Mutating a minibinder against a Chishuiella changwenlii sorting domain protein

The target is the Por secretion system C-terminal sorting domain-containing protein of Chishuiella changwenlii.

Target sequence: MKHVILFLSFFILTLGTASAQSRFDQDKAPISLYPNPASVSFTVKFESPSKINTVAVYSIIGNEVMSKKYEGNSKLNFNIQSLKKGKYIVRVFNNDGSTETLSLIKN

Starting binder, the first reference: EDEETEDLLEQAADIAEDLVDDVPDDDDDDDDEDDDTRALKKYIKAFRKNDSDDVRAEFRRYIRANNESLDDEEVDAYVDKVVKILKKKKSSS

Structure prediction before any mutation:
């Protein structure tokens, strides 16, 4: 109930920015994920860390397997030793309502 | 409007599409592999053998049982995306 609403209210459609491969064109989320593939942990690096709200990891069928709220640092580390090998989705939710999606390979 | 959830499901289906190309006939039943990945591979093989309502229903049941965040509509949307991919590849082969 209350948590379902919170999950859905994250999602703000920013059509203006979604189509704007803007002036930078590399700023599709100045976000990198390494190492990839990863075995023990991976790190998400942000160019604008103060804008990050949450980073979540999902299975190939969209099942959320972990998430962290974040603010203040330019990097966020996830320990994935407990995850089985496979392909996963990493989604970054920003405070301004935008989202970014990256793939993660756990080996 | 749940466009972000739909976007997540679309990206999951895109990754599943890559998996369809790589699913071996002798699926290795690897217990070290993620359960959701194993289930998807099983469904892909079953669909190739016999596309039926029973196969689709089994896949839908798995997703509902193993993904607490998706409602019935979202589960159906994901299944529909995967089925479209499988039909597309089946008809072109």
């Amino acid at each position: 109930m209350k948590h379902v609403i919170l999950f859905l209210s994250f999602f703000i459609l920013t059509l203006g920015t979604a189509s704007a491969q803007s002036r930078f064109d590399q700023d599709k989320a100045p976000i990198s994920l390494y190492p990839n593939p990863a075995s023990v942990s991976f790190t998400v690096k942000f160019e604008s860390p103060s804008k990050i709200n949450t980073v979540a990891v999902y299975s190939i069928i969209g099942n959320e397997v972990m998430s962290k709220k974040y603010e203040g640092n330019s990097k966020l580390n996830f320990n994935i030793q407990s995850l089985k090998k496979g392909k996963y989705i990493v989604r970054v939710f920003n405070n301004d309502g935008s989202t970014e999606t990256l793939s993660l390979i756990k080996n | 409007e749940d466009e972000e959830t739909e976007d997540l499901l679309e990206q999951a289906a895109d990754i599943a599409e890559d998996l369809v190309d790589d699913v071996p006939d002798d699926d290795d039943d690897d217990d070290d592999e993620d359960d959701d990945t194993r289930a998807l591979k099983k469904y892909i093989k079953a669909f190739r053998k016999n596309d039926s309502d029973d196969v689709r229903a089994e896949f839908r049941r798995y997703i509902r049982a193993n993904n607490e965040s998706l409602d019935d509509e979202e589960v159906d949307a994901y299944v529909d995306k995967v089925v479209k991919i499988l039909k597309k590849k089946k008809s072109s082969s």

All structures and binding outcomes here come from prediction, and none has been measured.

The first mutant combines Leu8Val, Gln11Leu, Asp18Glu and Leu40Glu, and its predicted recognition of the target is poorer. No reliable pose emerges. In the reference, Leu8 rests on target Tyr58, Ile89 and Arg91, and Leu40 on target Ile60, while Gln11 hydrogen-bonds to target Thr101 and Asp18 pairs with target Lys87. Shrinking one leucine and replacing the other with an acid plausibly spoils hydrophobic packing.

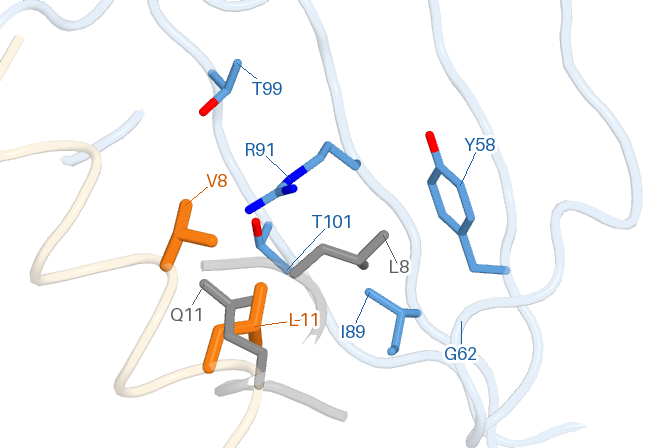
Leu8Val and Gln11Leu, with old side chains gray, new ones orange, and target residues including Tyr58, Ile89 and Thr101 blue. In every panel, a dashed line is a polar contact in that particular model; a bond that most other predictions lack is treated as absent in the text.

The Gln11Met, Glu33Ala and Asn67Arg mutant is predicted to engage the target less strongly than the reference. Met11 trades the hydrogen bond to target Thr101 for packing against Tyr58 and Gly62, and Ala33 only grazes target Lys85. Arg67 keeps the bonds to the target's Ile61 and Gly62 backbone, but binder Tyr78 loses its bond to target Ile60. The lost hydrogen bonds may outweigh the new packing.

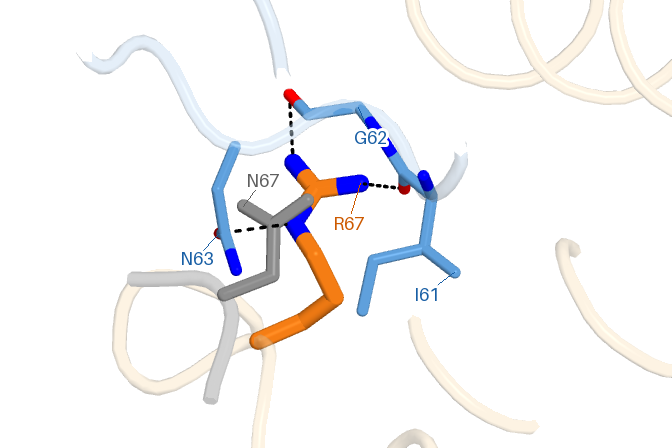
Asn67Arg with target Ile61, Gly62 and Asn63.

With Ala16Asp, Asp34Val and Asp35Trp, computed affinity falls steeply, and the binder cannot be placed with confidence. Asp34 had lain against target Tyr88, and Asp35 had formed a salt bridge with target Lys84. Removing these acids, while adding one near the target's hydrophobic Ile60, probably mismatches both surfaces.

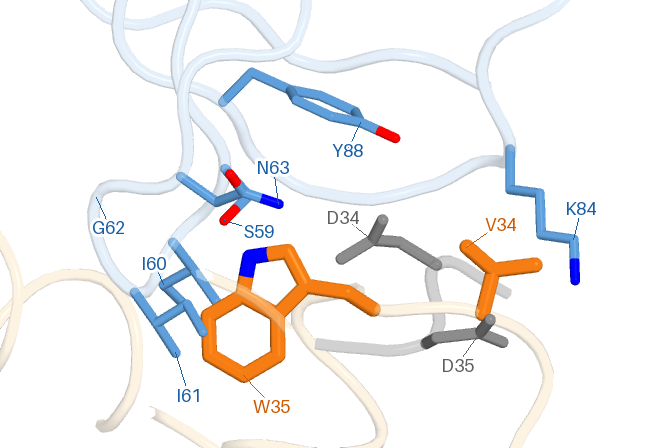
Asp35Trp and Asp34Val with target Ile61, Lys84 and Tyr88.

Given Asp31Ser and Asp36Arg, the binder is expected to bind far more loosely. Its pose is uncertain. Asp31 bonded to target Lys84 through its backbone, which serine also offers. Asp36 hydrogen-bonded to target Ser59 and fitted against Ile61, so a long, positive arginine there seems the likelier problem.

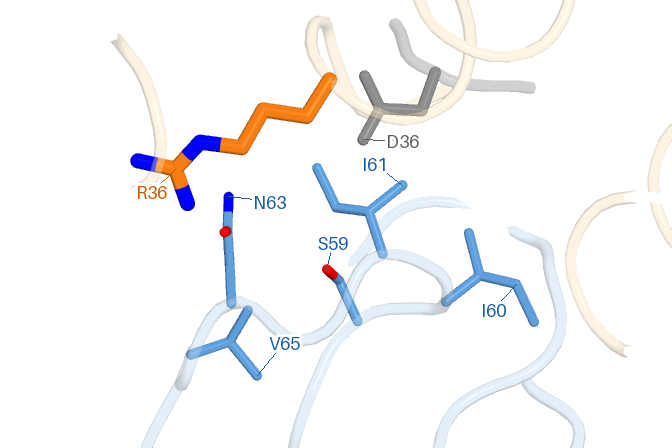
Asp36Arg with target Ser59, Ile61 and Asn63.

For Ala12Met, Ile15Leu, Glu33Leu and Thr37Glu, the prediction is improved binding, and this mutant becomes the reference. Where alanine hardly reached, Met12 in the first helix covers target Ile61, Gly62 and Ile89. Glu37, in the second helix, extends to target Ile60, Gly86 and Lys87 and bonds to the Lys87 backbone. Leu15 stays on target Ile60 and Ile89, while Leu33 makes little contact. The longer side chains at 12 and 37 likely fill unused space, offsetting losses such as binder Asp7's salt bridge to target Arg91.

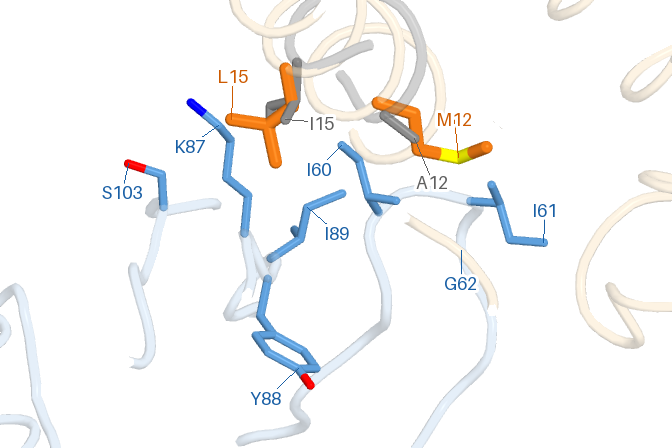
Ile15Leu and Ala12Met with target Ile60, Ile61, Gly62 and Ile89.

Next come Leu15Glu, Glu37Asp and Ser69Tyr. Modelled binding is greatly diminished. The pose shifts: Glu15 leaves target Ile60 and Ile89 for Leu13, Asp37 holds no steady contact, and Tyr69 meets target Gly86 and Lys87. A charge facing the two isoleucines may help dislodge the first helix.

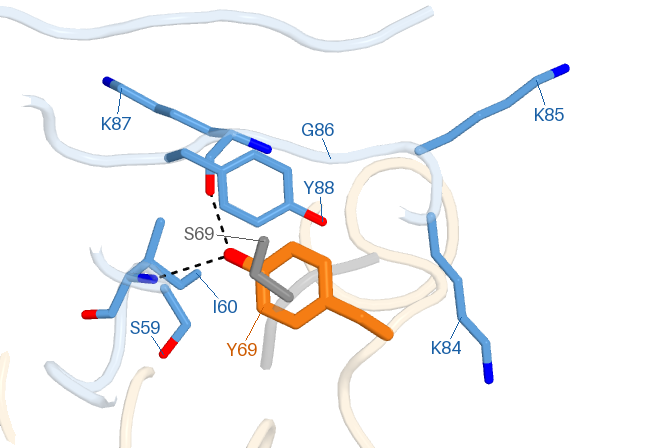
Ser69Tyr with target Gly86 and Lys87.

In the Thr5Asn and Leu19Val mutant, predicted recognition is better, and both mutations are carried forward. Asn5 hydrogen-bonds to target Arg91, which threonine only brushed, while Val19 remains peripheral. Binder Asp7 and Glu37 gain salt bridges to target Arg91 and Lys87, respectively. This richer polar network may explain the gain, though neither mutation is tested alone.

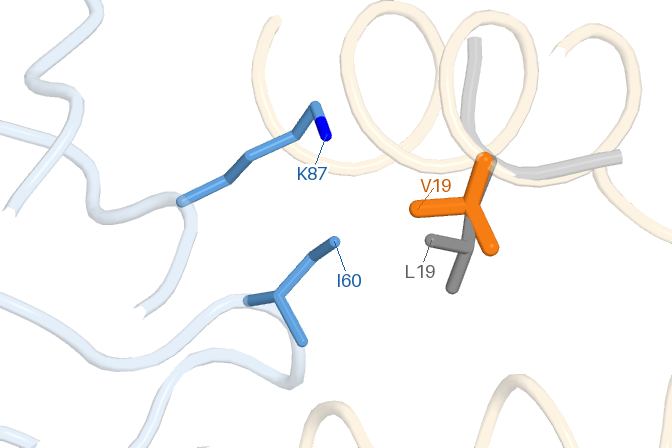
Leu19Val with target Ile60 and Lys87.

The Leu15Pro, Asp32Leu, Glu37Val and Ser69Gly mutant is computed to engage far less strongly, with no dependable pose. Proline probably distorts the helix where Leu15 met target Ile60, Lys87 and Ile89, and valine cannot reproduce Glu37's salt bridge. An acid beside target Lys85 also disappears at position 32, whereas Ser69 had little contact to lose.

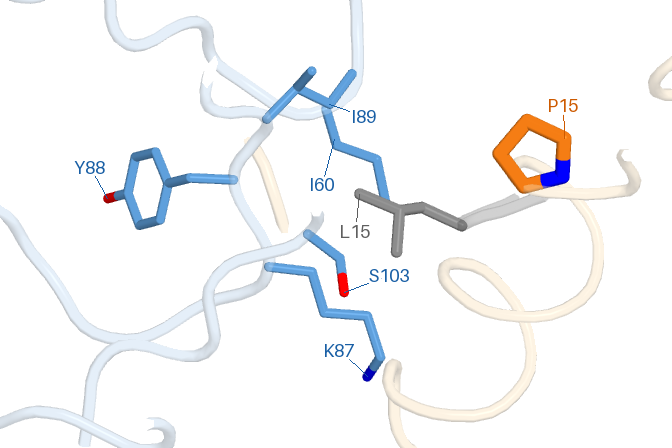
Leu15Pro with target Ile60, Lys87 and Ile89.

For Asn5Gln, Tyr62Glu and Tyr78Phe, predicted affinity drops sharply. The complex is too uncertain to show new contacts. Previously Asn5 bonded to target Arg91, Tyr62 lay against target Ile61, and Tyr78 made only light contact. Replacing the Tyr62 ring with a charge beside an isoleucine is a plausible cause.

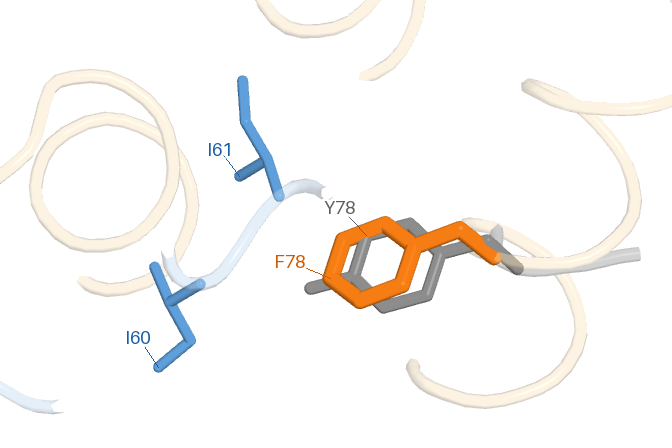
Tyr78Phe with target Ile60 and Ile61.

With Asp7Ser, Ala16Pro, Asp31Glu and Ile63Met, the modelled binder holds the target more loosely. Ser7 gives up the salt bridge to target Arg91 and the hydrogen bond to Thr99. Met63 still meets target Ile61, while Pro16 and Glu31 make no lasting contact. Binder Asn5 also releases target Arg91, and Leu8 and Gln11 leave target Ile89, suggesting a first helix unsettled by the serine, the proline or both.

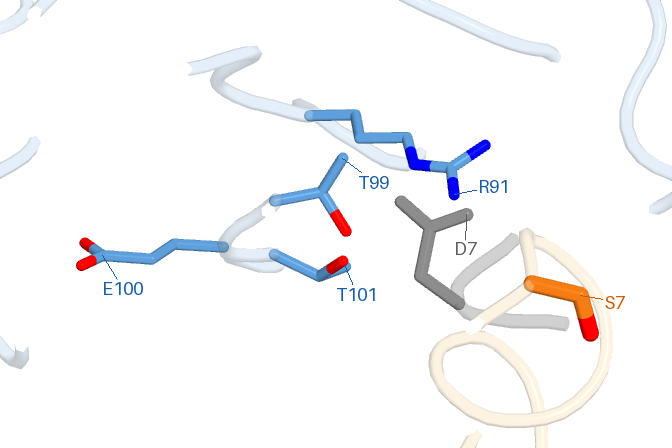
Asp7Ser with target Arg91, Thr99 and Thr101.

For Asp18Glu, Ile63Val and Lys88Arg, the computed call is improved binding, making this the new reference. Glu18 eases away from target Lys87, Val63 keeps the contact with target Ile61, and binder position 88 stays off the interface. Elsewhere, binder Tyr78 bonds to the target's Ile60 backbone and Val19 settles against target Lys87, but Glu37 loses its salt bridge. These mixed changes do not clearly explain the gain.

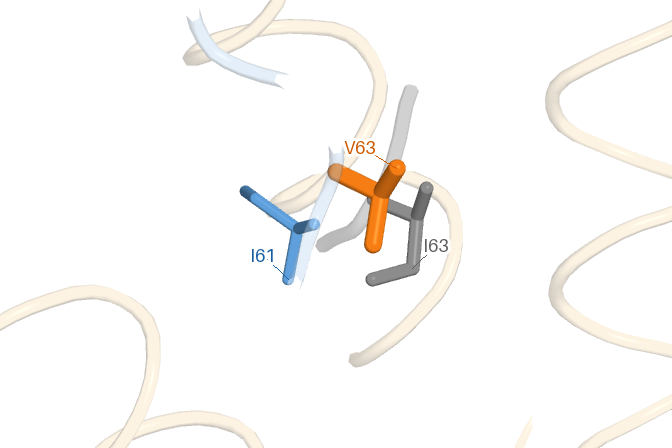
Ile63Val with target Ile61.

Now consider Leu8Ser, Asp32Arg, Asn66Thr and Asn67Asp. Predicted binding is much reduced, and no pose is trustworthy. Serine is probably too small and polar to replace Leu8 on target Tyr58 and Ile89, and Arg32 may repel target Lys85. Asp67 lacks the side-chain donor that likely bonded to the target's Ile61 backbone; Asn66 had been marginal.

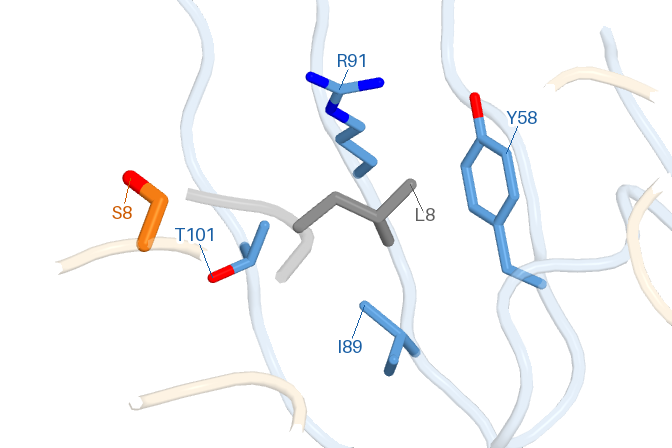
Leu8Ser with target Tyr58, Ile89 and Arg91.

In the Asp35Trp and Leu40Trp mutant, computed recognition is far poorer, leaving the binder's placement unresolved. Trp35 cannot form the salt bridge to target Lys84, and Trp40 may be too bulky for leucine's place against target Ile60.

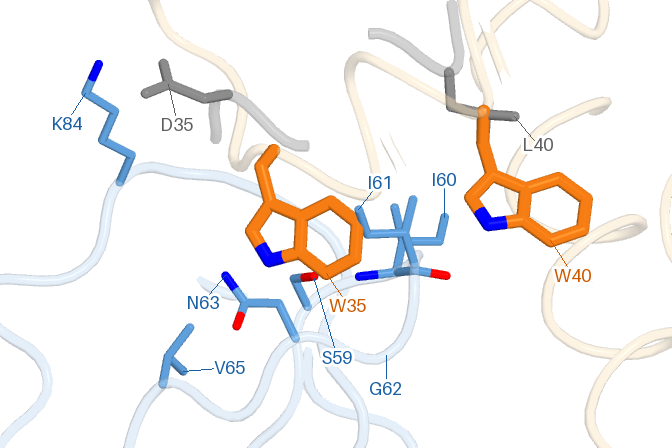
Asp35Trp and Leu40Trp with target Ile60, Ile61 and Lys84.

The Leu15Phe and Ala16Ile mutant is predicted to engage less strongly than the reference. Phe15 keeps leucine's partners and adds target Tyr88 and Ser103, while Ile16 loses alanine's faint touch on target Ile60. The contacts do not explain the decline, but they show that touching more residues need not help.

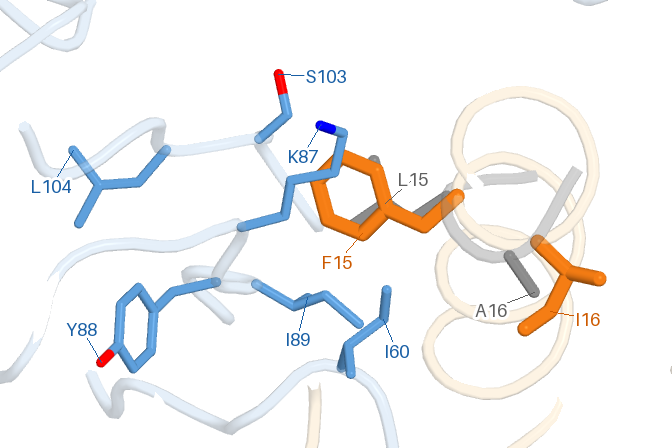
Leu15Phe and Ala16Ile with target Ile60, Tyr88, Ile89 and Ser103.

With Asp31Tyr, Leu33Asn and Leu40Lys, expected affinity falls a long way, and no convincing complex forms. Asp31 had only skimmed target Lys84, whereas Leu33 leaned on target Lys85 and Leu40 on target Ile60. Like glutamate earlier, lysine at 40 probably suits that nonpolar partner poorly.

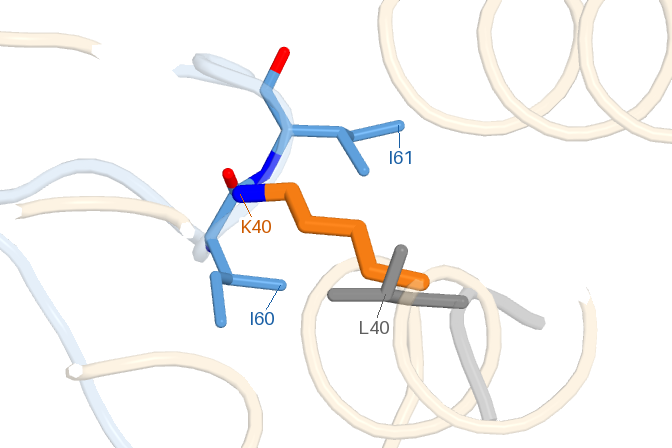
Leu40Lys with target Ile60 and Ile61.

Carrying Glu18Asp and Tyr78Asp, the binder is predicted to bind much more loosely, without a settled pose. Position 18 scarcely reaches target Lys87 and held aspartate in earlier references. Suspicion therefore falls on Asp78, which lacks the ring that covered target Ile61 and the hydroxyl that reached the Ile60 backbone.

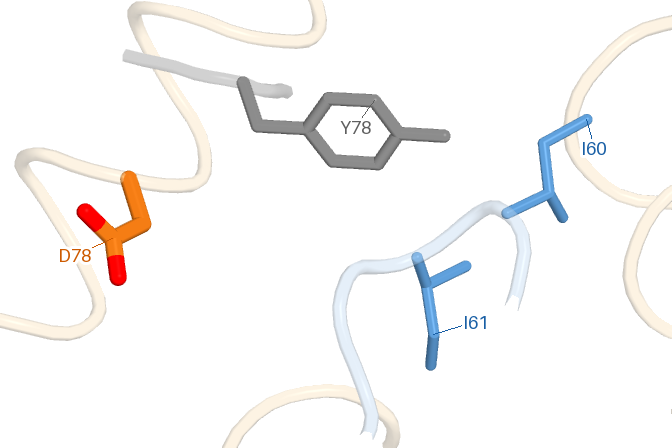
Tyr78Asp with target Ile60 and Ile61.

For Glu4Gln, Asp7Glu and Asp22Glu, predicted binding is about unchanged, and the reference stays. Gln4 keeps its backbone bond to target Arg91 and adds a bond to Gly97, while Glu22 gains a salt bridge to target Lys87. Glu7 retains target Thr99 and Thr101 but loses the Arg91 salt bridge, so gains and losses may cancel.

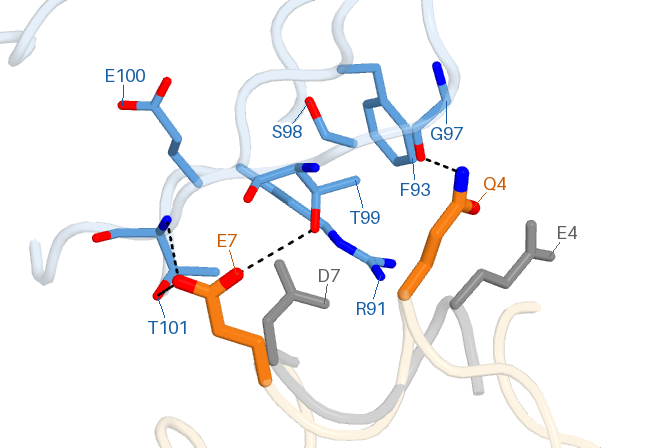
Asp7Glu and Glu4Gln with target Arg91, Gly97, Thr99 and Thr101.

Here Leu8Gln, Gln11Glu and Leu15Phe are examined. Modelled binding is severely diminished. Gln8 bonds to target Arg91 but abandons Tyr58 and Ile89, Glu11 loses the hydrogen bond to target Thr101, and binder Asp7 loses its contacts. Phe15 sits as it did before, so the larger decline probably reflects positions 8 and 11.

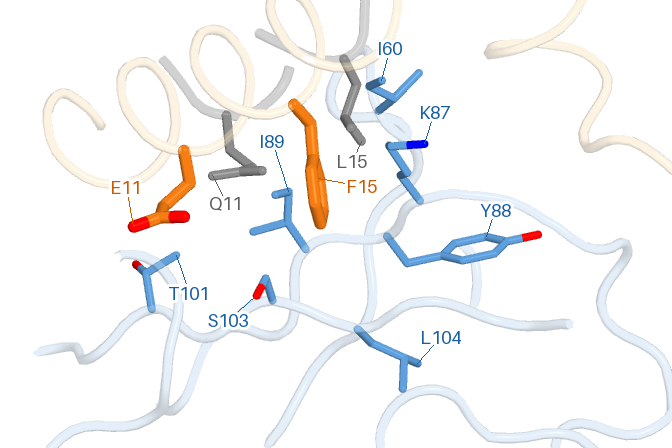
Leu15Phe and Gln11Glu with target Ile60, Ile89, Thr101 and Ser103.

The best design overall carries Thr5Asn, Ala12Met, Ile15Leu, Asp18Glu, Leu19Val, Glu33Leu, Thr37Glu, Ile63Val and Lys88Arg. It is predicted to bind far better than the starting binder, with a confidently modelled interface.

Final sequence: EDEENEDLLEQMADLAEEVVDDVPDDDDDDDDLDDDERALKKYIKAFRKNDSDDVRAEFRRYVRANNESLDDEEVDAYVDKVVKILKRKKSSS

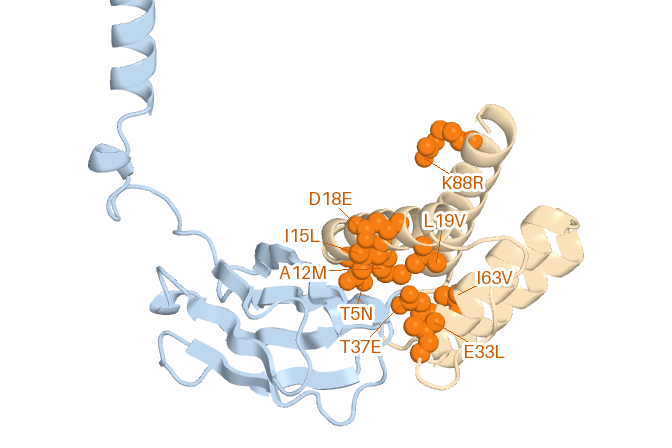
The final complex, with the target pale blue, the binder pale orange and side chains that differ from the start as orange spheres.

The predictions favor a binder that covers target Tyr58, Ile60, Ile61 and Ile89 with nonpolar side chains: leucines at 8, 15 and 40, methionine at 12, valine at 63 and tyrosines at 62 and 78. Around that patch they favor polar partners, with Asn5 and Asp7 facing target Arg91, Gln11 facing target Thr101, Asp36 facing target Ser59, and Glu37 reaching target Lys87. Binder Asp30 and Asp35 complement target Lys85 and Lys84, while binder Asn67 and Tyr78 hydrogen-bond to the target's backbone.

They disfavor polar or charged replacements on the hydrophobic patch, large aromatics at 15 and 40, proline in the first helix, and loss of the aspartates at 32 and 34 to 36. Because every mutant combines several mutations, each single-position preference remains an inference.